Student: One residue of this site stands out, a lone arginine on a surface where aspartate and glutamate supply all the other charges. The target is the pyrroloquinoline quinone biosynthesis peptide chaperone PqqD from Pseudomonadota, and the binder is an antibody Fv with a heavy and a light chain. Here are the sequences we start from.

Target: MDNESSAPDQPTLHRAFHVNSHYRLQWEEAQQCHVLLYPEGMVRLSATATEILQRCLEPVTLSALVTRLCAAFADAPADVIAQDVEEFVADALQQGWLVDAG
Starting antibody, heavy then light: VH: QVQLKESGPGLVAPSQSLSITCTVSGFSLTKNRVNWIRQPPGKGLEWLGMIFRKGAASYNSALKSRLSITKDNSKSQVFLKMNSLQTDDTARYYCARLASPHFGVDHFAYWGQGTLVTVSA VL: DIQMTQTTSSLSASLGDRVTISCRASHDIGGDLNWYQQKPDGTLKLLIYYADDLYSGVPSRFSGSGSGTDYSLTISNLEQEDVATYFCQQETLSRYTFGGGTKLEIK

Backbone model:
Amino acid sequence: MDNESSAPDQPTLHRAFHVNSHYRLQWEEAQQCHVLLYPEGMVRLSATATEILQRCLEPVTLSALVTRLCAAFADAPADVIAQDVEEFVADALQQGWLVDAG
Amino acid sequence: QVQLKESGPGLVAPSQSLSITCTVSGFSLTKNRVNWIRQPPGKGLEWLGMIFRKGAASYNSALKSRLSITKDNSKSQVFLKMNSLQTDDTARYYCARLASPHFGVDHFAYWGQGTLVTVSA
Amino acid sequence: DIQMTQTTSSLSASLGDRVTISCRASHDIGGDLNWYQQKPDGTLKLLIYYADDLYSGVPSRFSGSGSGTDYSLTISNLEQEDVATYFCQQETLSRYTFGGGTKLEIK
Repeated sequence: MDNESSAPDQPTLHRAFHVNSHYRLQWEEAQQCHVLLYPEGMVRLSATATEILQRCLEPVTLSALVTRLCAAFADAPADVIAQDVEEFVADALQQGWLVDAG
Repeated sequence: QVQLKESGPGLVAPSQSLSITCTVSGFSLTKNRVNWIRQPPGKGLEWLGMIFRKGAASYNSALKSRLSITKDNSKSQVFLKMNSLQTDDTARYYCARLASPHFGVDHFAYWGQGTLVTVSA
Repeated sequence: DIQMTQTTSSLSASLGDRVTISCRASHDIGGDLNWYQQKPDGTLKLLIYYADDLYSGVPSRFSGSGSGTDYSLTISNLEQEDVATYFCQQETLSRYTFGGGTKLEIK
């Protein structure tokens, strides 16, 4: 009953999330960047946000997402990537870009 | 009003440690990252590191062994410590905040005025 | 790390001129490129983010362009208050690096 906050309980099982179907992640030629499209407009994305969201098109847990990004960006320290991604996912869940996979 | 203000020692001897405090107002350190940037006299800007909302820090890889960034959320203060100072650590040290607390908005819209630190024998 | 190069360290121009400042990234940064103005007193201000978006309150004579590895800042109709040093900065994966700066003077 308490899943609306998206506050994780880190020692337990992992909640999966994915890009909210309200949005469509795509390249926008006019903006020369990736965007999250929705009926009333679009959200312009940084390259970093794009890299993360592209890996969230299918349901994924935080730990799996961090693992995949660490493999893709091996030059960056893994603990920095983990913190970056954790903060991104928290913000994206709060904004509704990501939703819990039920 | 988002504000950041650096306070540092001014003059420090070589081989000693530098401690600078960034005092912030108008926003919460529990919801925003803070970054440190320095500028040696007559030279460009060098990013030193940042502190994440939960208190972990990321550092410039060339300086990582000498840097420590910590904070006190209740006092609205971020601390930069740099060990083993050399004369080429003489610089103006800035703290800065991104335009938005949200990840993916990584442009520095708010800057402190900077504090000059001179490392001299 | 992604290195940012501003090959012109200083330039001189006349009031009313149009000037262009270049910045090159060592890798494709996907438009994650910001421009800052540093006044002679050391004050730093954001001008442009995402390569071409003008930050709030910045005069429209400033514009940004570029993609991939090559970016530029253009100042049209140069004014006296534009005397400053201009820095580009990339933001890939929160690993920020700055160009060396381009100092702009009025002759």

Tutor: Number each chain straight through from its first residue. The arginine is then target Arg44, and the acids include target Asp84, Glu86, Glu87 and Asp91. Nothing here has been measured at the bench: the structures and the binding outcomes are all computed. Each design is compared with the best so far, the baseline.

Student: Then I begin in the first heavy CDR, with Arg33Met. Heavy Arg33 forms salt bridges with target Asp84 and Glu87. Claim: this variant and the baseline are predicted to bind about equally. True or false?

Tutor: False; the variant is predicted to bind far worse, so the baseline stays. The model finds no reliable placement for Met33, so its new contacts can't be read. The likely reason is charge: methionine is neutral and cannot pair with the two acids.

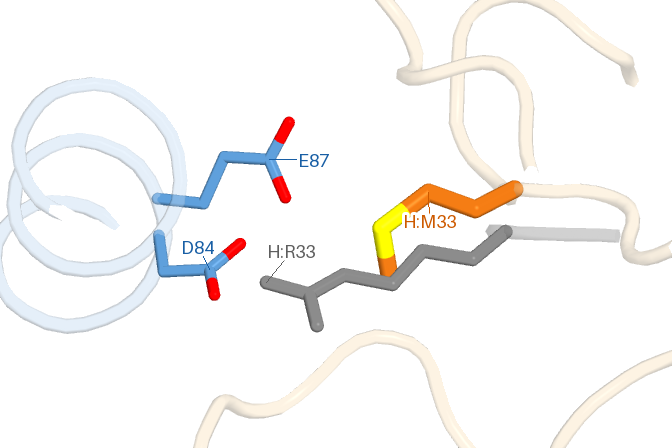
Heavy Arg33Met, with target Asp84 and Glu87. These views use one predicted model apiece and draw its polar contacts as dashes; some don't hold up in repeat predictions, and the text doesn't count them.

Student: Next, Arg53Val in the second heavy CDR. Heavy Arg53 makes salt bridges to target Glu87 and Asp91, packs against Glu87, and hydrogen-bonds with it through both backbone and side chain. My colleague thinks this variant should bind more poorly than the baseline. Is that the prediction?

Tutor: Yes, your colleague agrees with the model, and the predicted loss is large. The baseline is unchanged. Val53 isn't placed with confidence either, but a neutral side chain probably gives up the attraction to Glu87 and Asp91.

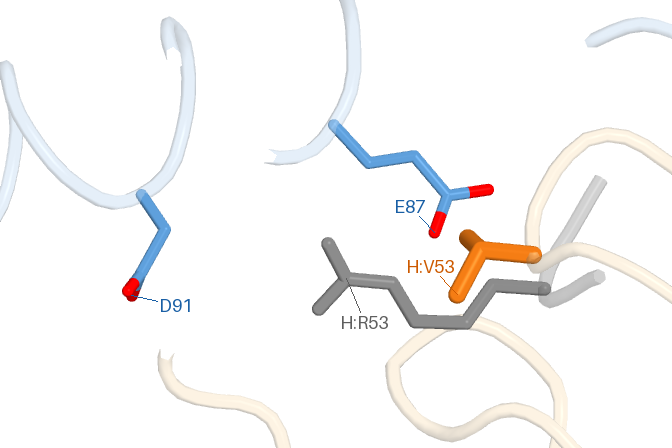
Heavy Arg53Val, with target Glu87 and Asp91.

Student: In the third heavy CDR, consider His102Thr. Heavy His102 only grazes target Asp91 and Gln95. Is the interaction likely to be reinforced by this swap?

Tutor: No, it is likely left as is: predicted binding is about the same, and the swap is not carried forward. Thr102 does gain a hydrogen bond to Gln95. Perhaps one polar contact at a lightly used position adds little.

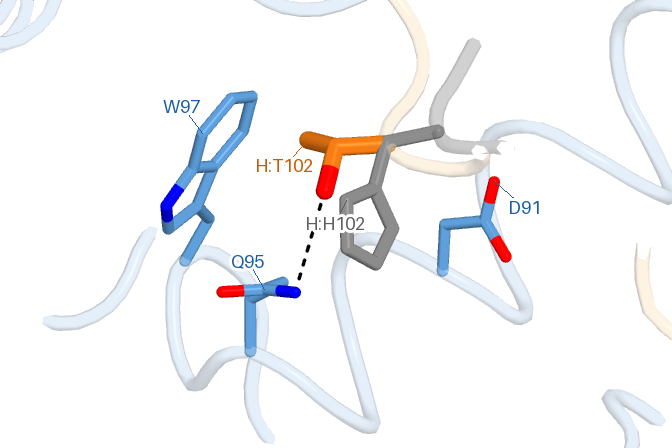
Heavy His102Thr, with target Asp91, Gln95 and Trp97.

Student: Two residues along the same loop is Gly104Ile. Heavy Gly104 has no side chain and makes only slight contact with target Ser46. Claim: the variant and the baseline are predicted to bind about equally. True or false?

Tutor: False; the variant is predicted to bind better, and it becomes the new baseline. Ile104 packs on target Ala49, Phe88 and Trp97, and its backbone hydrogen-bonds to Ser46. Light Tyr50 also gains contacts with Arg44 and Leu45. The gain plausibly comes from putting a greasy side chain against a largely nonpolar patch.

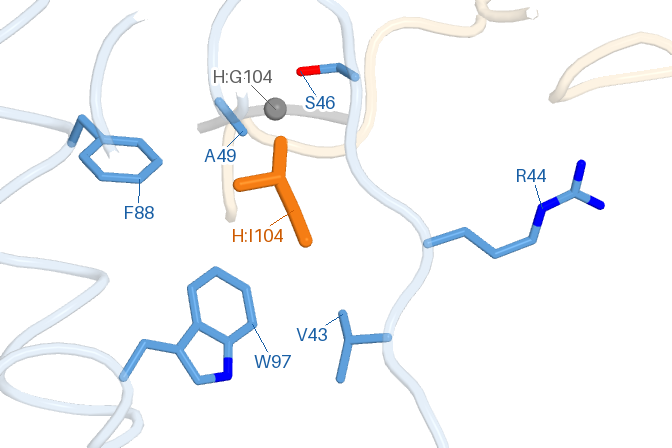
Heavy Gly104Ile, with target Val43, Arg44, Ser46, Ala49, Phe88 and Trp97.

Student: With Ile104 in place, I turn to the third light CDR and Arg95Leu. Light Arg95 lies at the edge, just reaching target Pro77. My colleague expects weaker binding than the baseline. Is that what the model says?

Tutor: No, predicted binding is comparable, and the baseline keeps Arg95. Leu95 packs on target Ala76, and light Ser94 gains a backbone hydrogen bond to Asp84. Meanwhile light Tyr50 loses its side-chain hydrogen bond to the backbone of Arg44 and its packing on Leu45. These gains and losses may roughly cancel.

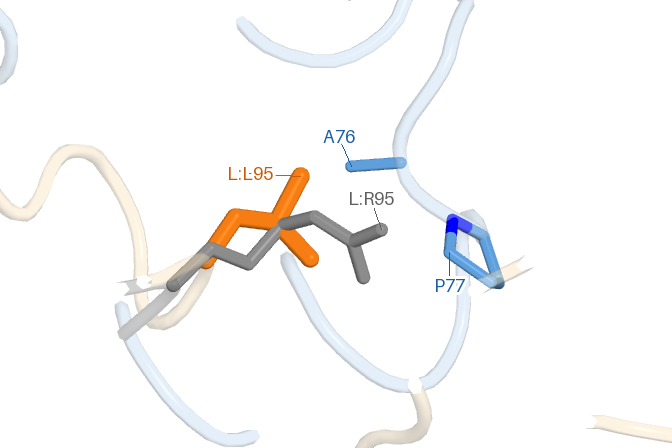
Light Arg95Leu, with target Ala76 and Pro77.

Student: Now the second light CDR, beside the lone arginine: Asp53Arg. Light Asp53 has a salt bridge with target Arg44. Is the interaction likely to be reinforced?

Tutor: No, it is likely undermined; the model predicts weaker binding, and the baseline stands. Arg53 still packs against Arg44, but two positive charges now sit close together. Repulsion where there was attraction is the probable cause.

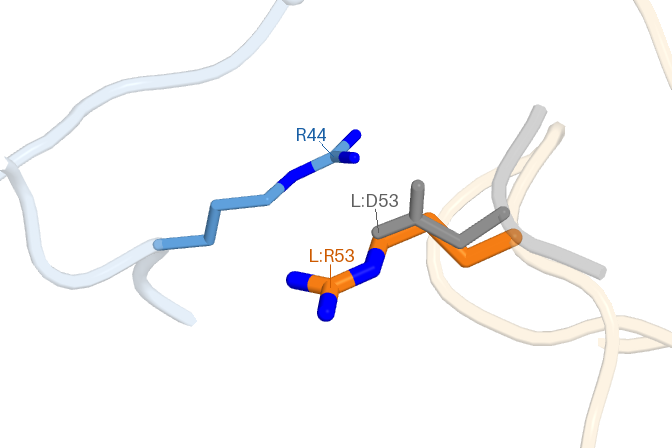
Light Asp53Arg, with target Arg44.

Student: Back in the third light CDR, try Leu93Tyr. Light Leu93 packs on target Thr48 and Phe73 and hydrogen-bonds to Thr48 through its backbone. Claim: predicted binding is about equal to the baseline's. True or false?

Tutor: False; the variant is predicted to bind worse and is set aside. Tyr93 reaches Ile81 as well as Thr48 and Phe73, but the backbone hydrogen bond to Thr48 is gone. Heavy Ile104 also loses its packing on Ala49 and Trp97. Tyrosine's polar hydroxyl may be poorly suited to a mostly greasy pocket.

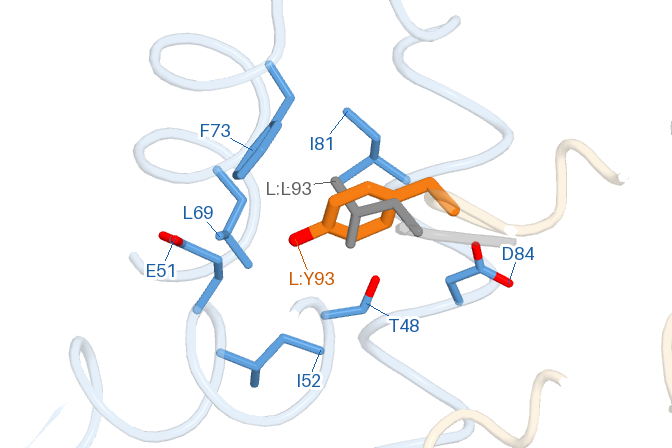
Light Leu93Tyr, with target Thr48, Glu51, Ile52, Leu69, Phe73, Ile81 and Asp84.

Student: What about Tyr50Asn, in the second light CDR? Light Tyr50 packs on target Arg44 and Leu45, and both its backbone and its side chain hydrogen-bond to Arg44. Does the model share my colleague's view that this variant binds more poorly than the baseline?

Tutor: Yes, weaker binding is predicted, so Tyr50 remains in the baseline. Asn50 has only marginal contact with Arg44, and heavy Ile104 loses its hydrogen bond to Ser46. Asparagine is probably too small to replace the broad tyrosine ring.

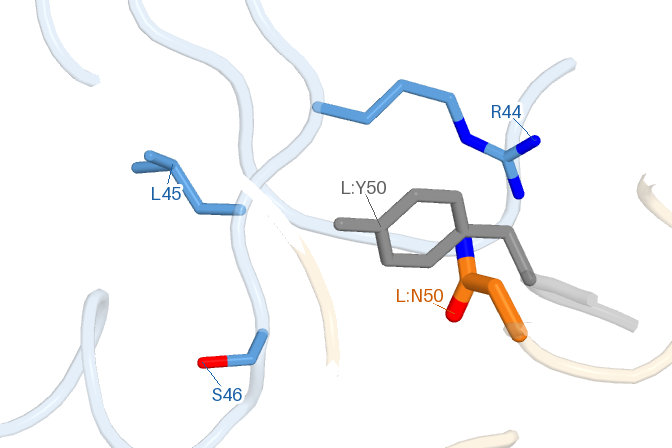
Light Tyr50Asn, with target Arg44, Leu45 and Ser46.

Student: Let me revisit light Asp53, still salt-bridged to target Arg44, with Asp53Asn. Is the interaction likely to be reinforced?

Tutor: No, likely undermined: predicted binding is weaker, and the baseline doesn't change. Asn53 packs on Arg44 and hydrogen-bonds to it, but light Asp52 loses its own salt bridge there. A neutral amide likely makes a weaker partner for arginine than a full negative charge.

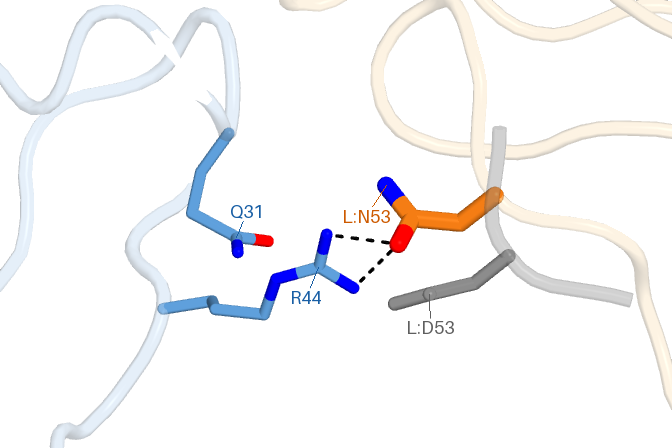
Light Asp53Asn, with target Gln31 and Arg44.

Student: Here is a pair across both chains: heavy Arg33Lys/light Asp32Arg. Heavy Arg33 bridges target Asp84 and Glu87. Light Asp32, in the first light CDR, packs on Ser46 and Ala47 and hydrogen-bonds to the backbone of Ala47. Claim: the double variant and the baseline are predicted to bind about equally. True or false?

Tutor: False; it is predicted to bind far worse, and neither swap is kept. The model places neither new side chain reliably, so the contacts don't explain the drop. With both changed at once, the blame can't be assigned to either.

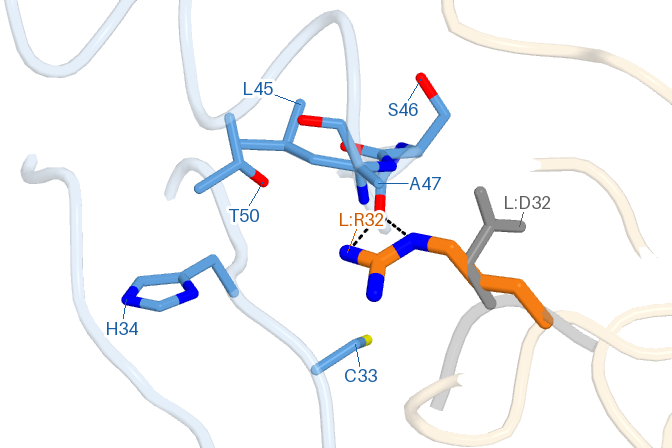
Light Asp32Arg, with target Cys33, His34, Leu45, Ser46, Ala47 and Thr50.

Student: In the second heavy CDR, Phe52Asn. Heavy Phe52 packs on target Val80, Gln83, Asp84 and Glu87. My colleague predicts poorer binding than the baseline. Is the model of the same opinion?

Tutor: Yes, it predicts weaker binding, and Phe52 stays. Asn52 hydrogen-bonds to Glu87 and packs on it, but the other three contacts disappear. A small polar side chain probably can't cover the area that the aromatic ring does.

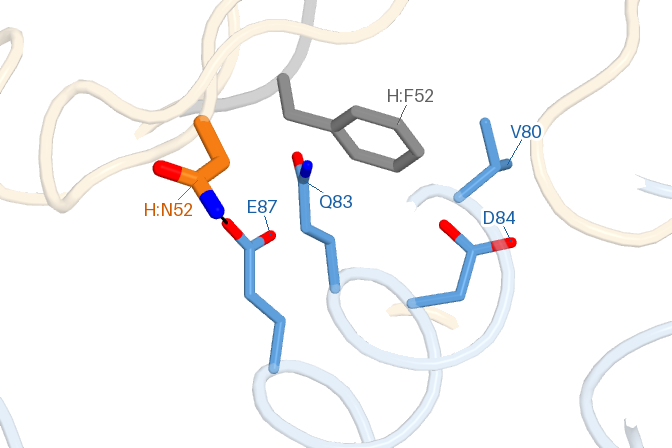
Heavy Phe52Asn, with target Val80, Gln83, Asp84 and Glu87.

Student: Another pair, in the third heavy CDR: His102Lys/Phe103Trp. In the baseline, His102 packs on target Gln95 and hydrogen-bonds to it, while Phe103 packs on Thr48, Asp84, Glu87 and Phe88. Is the interaction likely to be reinforced?

Tutor: No, likely undermined; binding is predicted to be weaker, and the baseline holds. Lys102 finds no lasting contact. Trp103 packs on Thr48, Glu87, Phe88 and Asp91, and hydrogen-bonds to Ser46 and Asp91. Those added contacts don't explain a loss, and the pair doesn't show which swap is responsible.

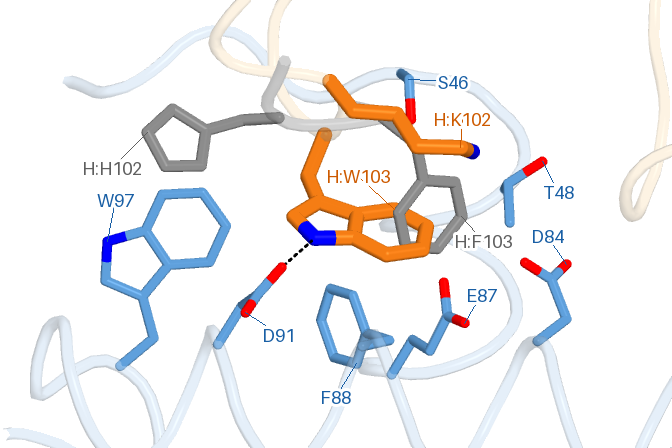
Heavy His102Lys/Phe103Trp, with target Ser46, Thr48, Asp84, Glu87, Phe88, Asp91 and Trp97.

Student: Then a greasy replacement at heavy 52, Phe52Leu. Phe52 still covers target Val80, Gln83, Asp84 and Glu87. Claim: predicted binding matches the baseline's. True or false?

Tutor: False; the variant is predicted to bind worse, so phenylalanine is retained. Leu52 packs only on Gln83. It is greasy, but it lacks the flat ring, which likely accounts for the lost coverage.

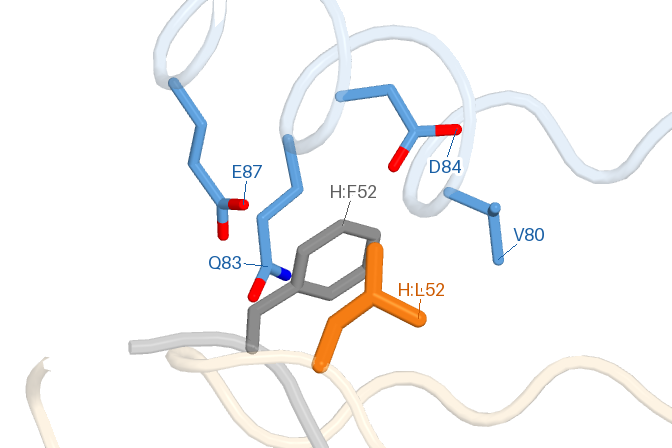
Heavy Phe52Leu, with target Val80, Gln83, Asp84 and Glu87.

Student: At light 93, consider Leu93Phe. Leu93 packs on target Thr48 and Phe73, with its backbone hydrogen-bonded to Thr48. My colleague thinks this variant binds more poorly than the baseline. What does the model predict?

Tutor: It disagrees with your colleague: stronger binding is predicted, and Phe93 joins the baseline. The backbone hydrogen bond to Thr48 survives, and the packing spreads to Glu51, Ile52, Leu69, Ile81 and Asp84. A larger, wholly nonpolar ring probably fills this pocket better than leucine, without tyrosine's hydroxyl.

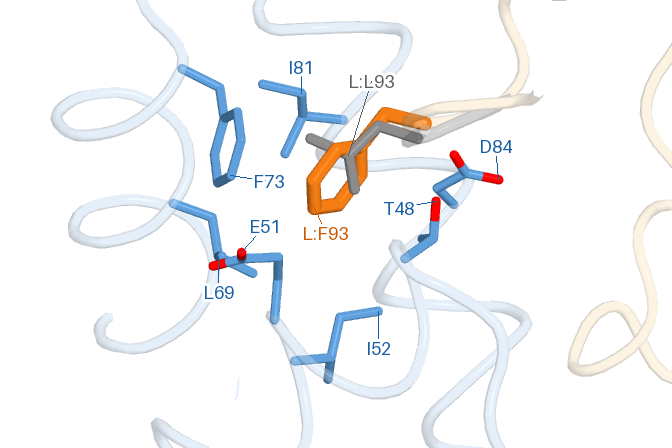
Light Leu93Phe, with target Thr48, Glu51, Ile52, Leu69, Phe73, Ile81 and Asp84.

Student: Does Phe93 alter the answer for heavy Phe52Leu? Phe52 has the same four target neighbors, Val80, Gln83, Asp84 and Glu87. Is the interaction likely to be reinforced this time?

Tutor: No, likely undermined again: the model predicts weaker binding, and the baseline keeps Phe52. Leu52 once more packs only on Gln83. Heavy Ala56 loses its contact with Gln83, and light Phe93 loses Asp84. The missing ring remains the likeliest reason.

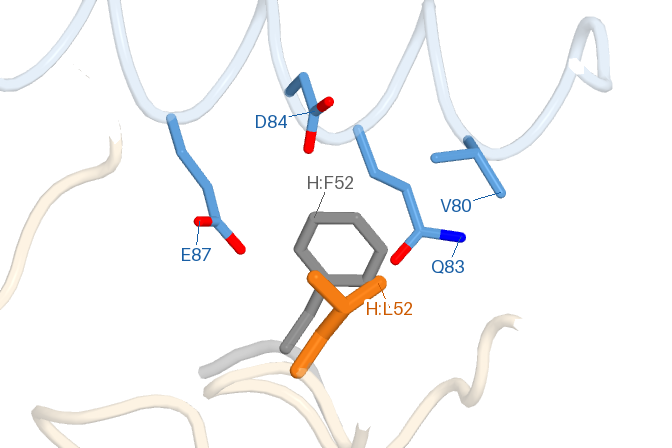
Heavy Phe52Leu in the baseline with light Phe93, with target Val80, Gln83, Asp84 and Glu87.

Student: Now a heavy-chain pair, Arg53Lys/Phe103Ile. Arg53 bridges target Glu87 and Asp91, and also packs on and hydrogen-bonds to Glu87. Phe103 packs on Thr48, Asp84 and Phe88. Claim: the pair and the baseline are predicted to bind about equally. True or false?

Tutor: False; the pair is predicted to bind better, and both swaps enter the baseline. Lys53 keeps the packing and the backbone hydrogen bond to Glu87, though no salt bridge appears. Ile103 touches only Phe88. Fewer contacts don't explain a gain, and the credit can't be divided between the two.

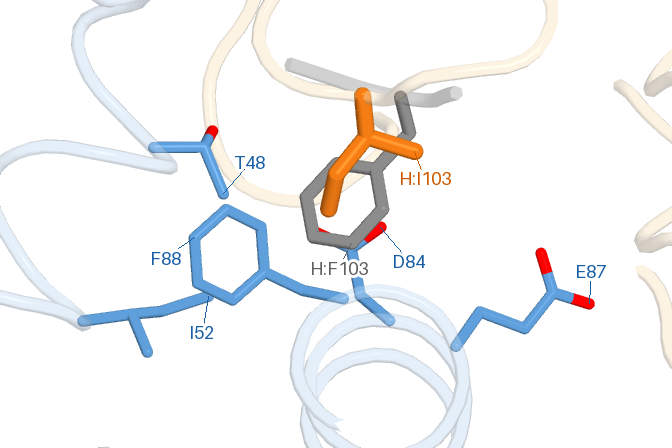
Heavy Phe103Ile, with target Thr48, Ile52, Asp84, Glu87 and Phe88.

Student: And light Tyr50Ile? Tyr50 packs on target Arg44 and Leu45 and hydrogen-bonds to Arg44 through backbone and side chain. Is my colleague's guess of poorer binding than the baseline borne out by the model?

Tutor: Yes, the prediction is weaker binding, and Tyr50 stays. Ile50 packs on Cys33 and Arg44 and keeps the backbone hydrogen bond, but the one made by the side chain is lost. Isoleucine has no polar group to restore it, a plausible cause.

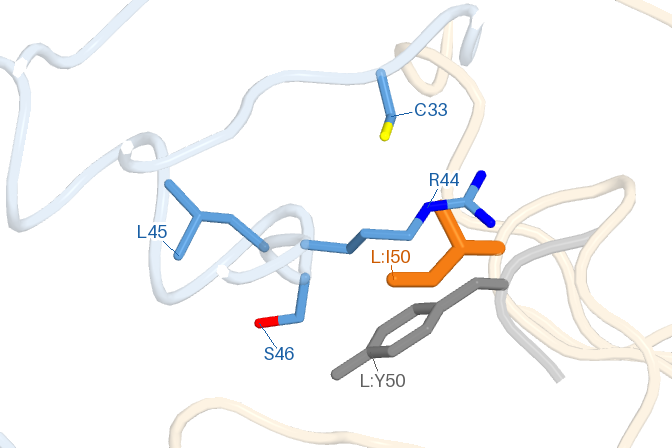
Light Tyr50Ile, with target Cys33, Arg44, Leu45 and Ser46.

Student: So which design finishes on top?

Tutor: The baseline as it now stands, with heavy Arg53Lys/Phe103Ile/Gly104Ile and light Leu93Phe. It is predicted to bind far better than the starting antibody, though whether it really binds is unknown.

Final antibody, heavy then light: VH: QVQLKESGPGLVAPSQSLSITCTVSGFSLTKNRVNWIRQPPGKGLEWLGMIFKKGAASYNSALKSRLSITKDNSKSQVFLKMNSLQTDDTARYYCARLASPHIIVDHFAYWGQGTLVTVSA VL: DIQMTQTTSSLSASLGDRVTISCRASHDIGGDLNWYQQKPDGTLKLLIYYADDLYSGVPSRFSGSGSGTDYSLTISNLEQEDVATYFCQQETFSRYTFGGGTKLEIK

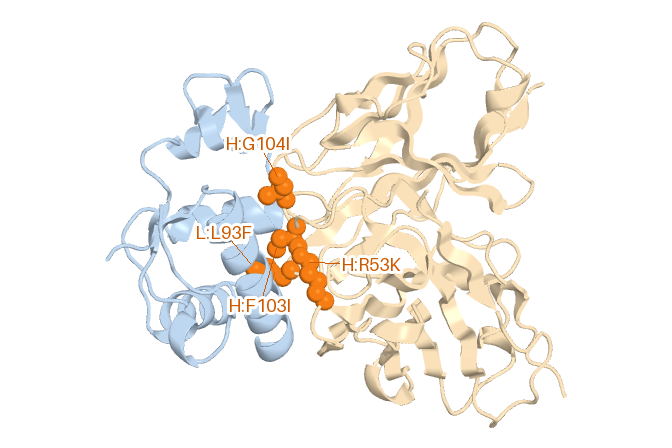
The whole final complex, with the target in pale blue, the binder in pale orange, and the side chains that differ from the start as orange spheres.

Student: What does this target want from a binder?

Tutor: The predictions favor matching charge on both sides of the site. Toward target Asp84, Glu87 and Asp91, they favor positive side chains at heavy 33 and 53. Arginine is the safe choice at 33, since lysine was tried only alongside another swap. At 53 lysine is acceptable, at least together with Ile103, while valine is costly. Toward Arg44, they favor aspartate at light 53; neutral asparagine and positive arginine both lose.

Between those charged areas, shape and greasiness matter. Heavy 52 wants phenylalanine, not leucine or asparagine. Light 93 wants phenylalanine over leucine, and tyrosine is worth avoiding. Light 50 wants tyrosine, whose ring and polar group neither asparagine nor isoleucine replaces together. Heavy 104 gains from isoleucine over glycine, against Ala49, Phe88 and Trp97.

Some positions teach less. Threonine at heavy 102 and leucine at light 95 change little. Isoleucine at heavy 103 appears only in a winning pair and tryptophan only in a losing one, so any preference there is tentative.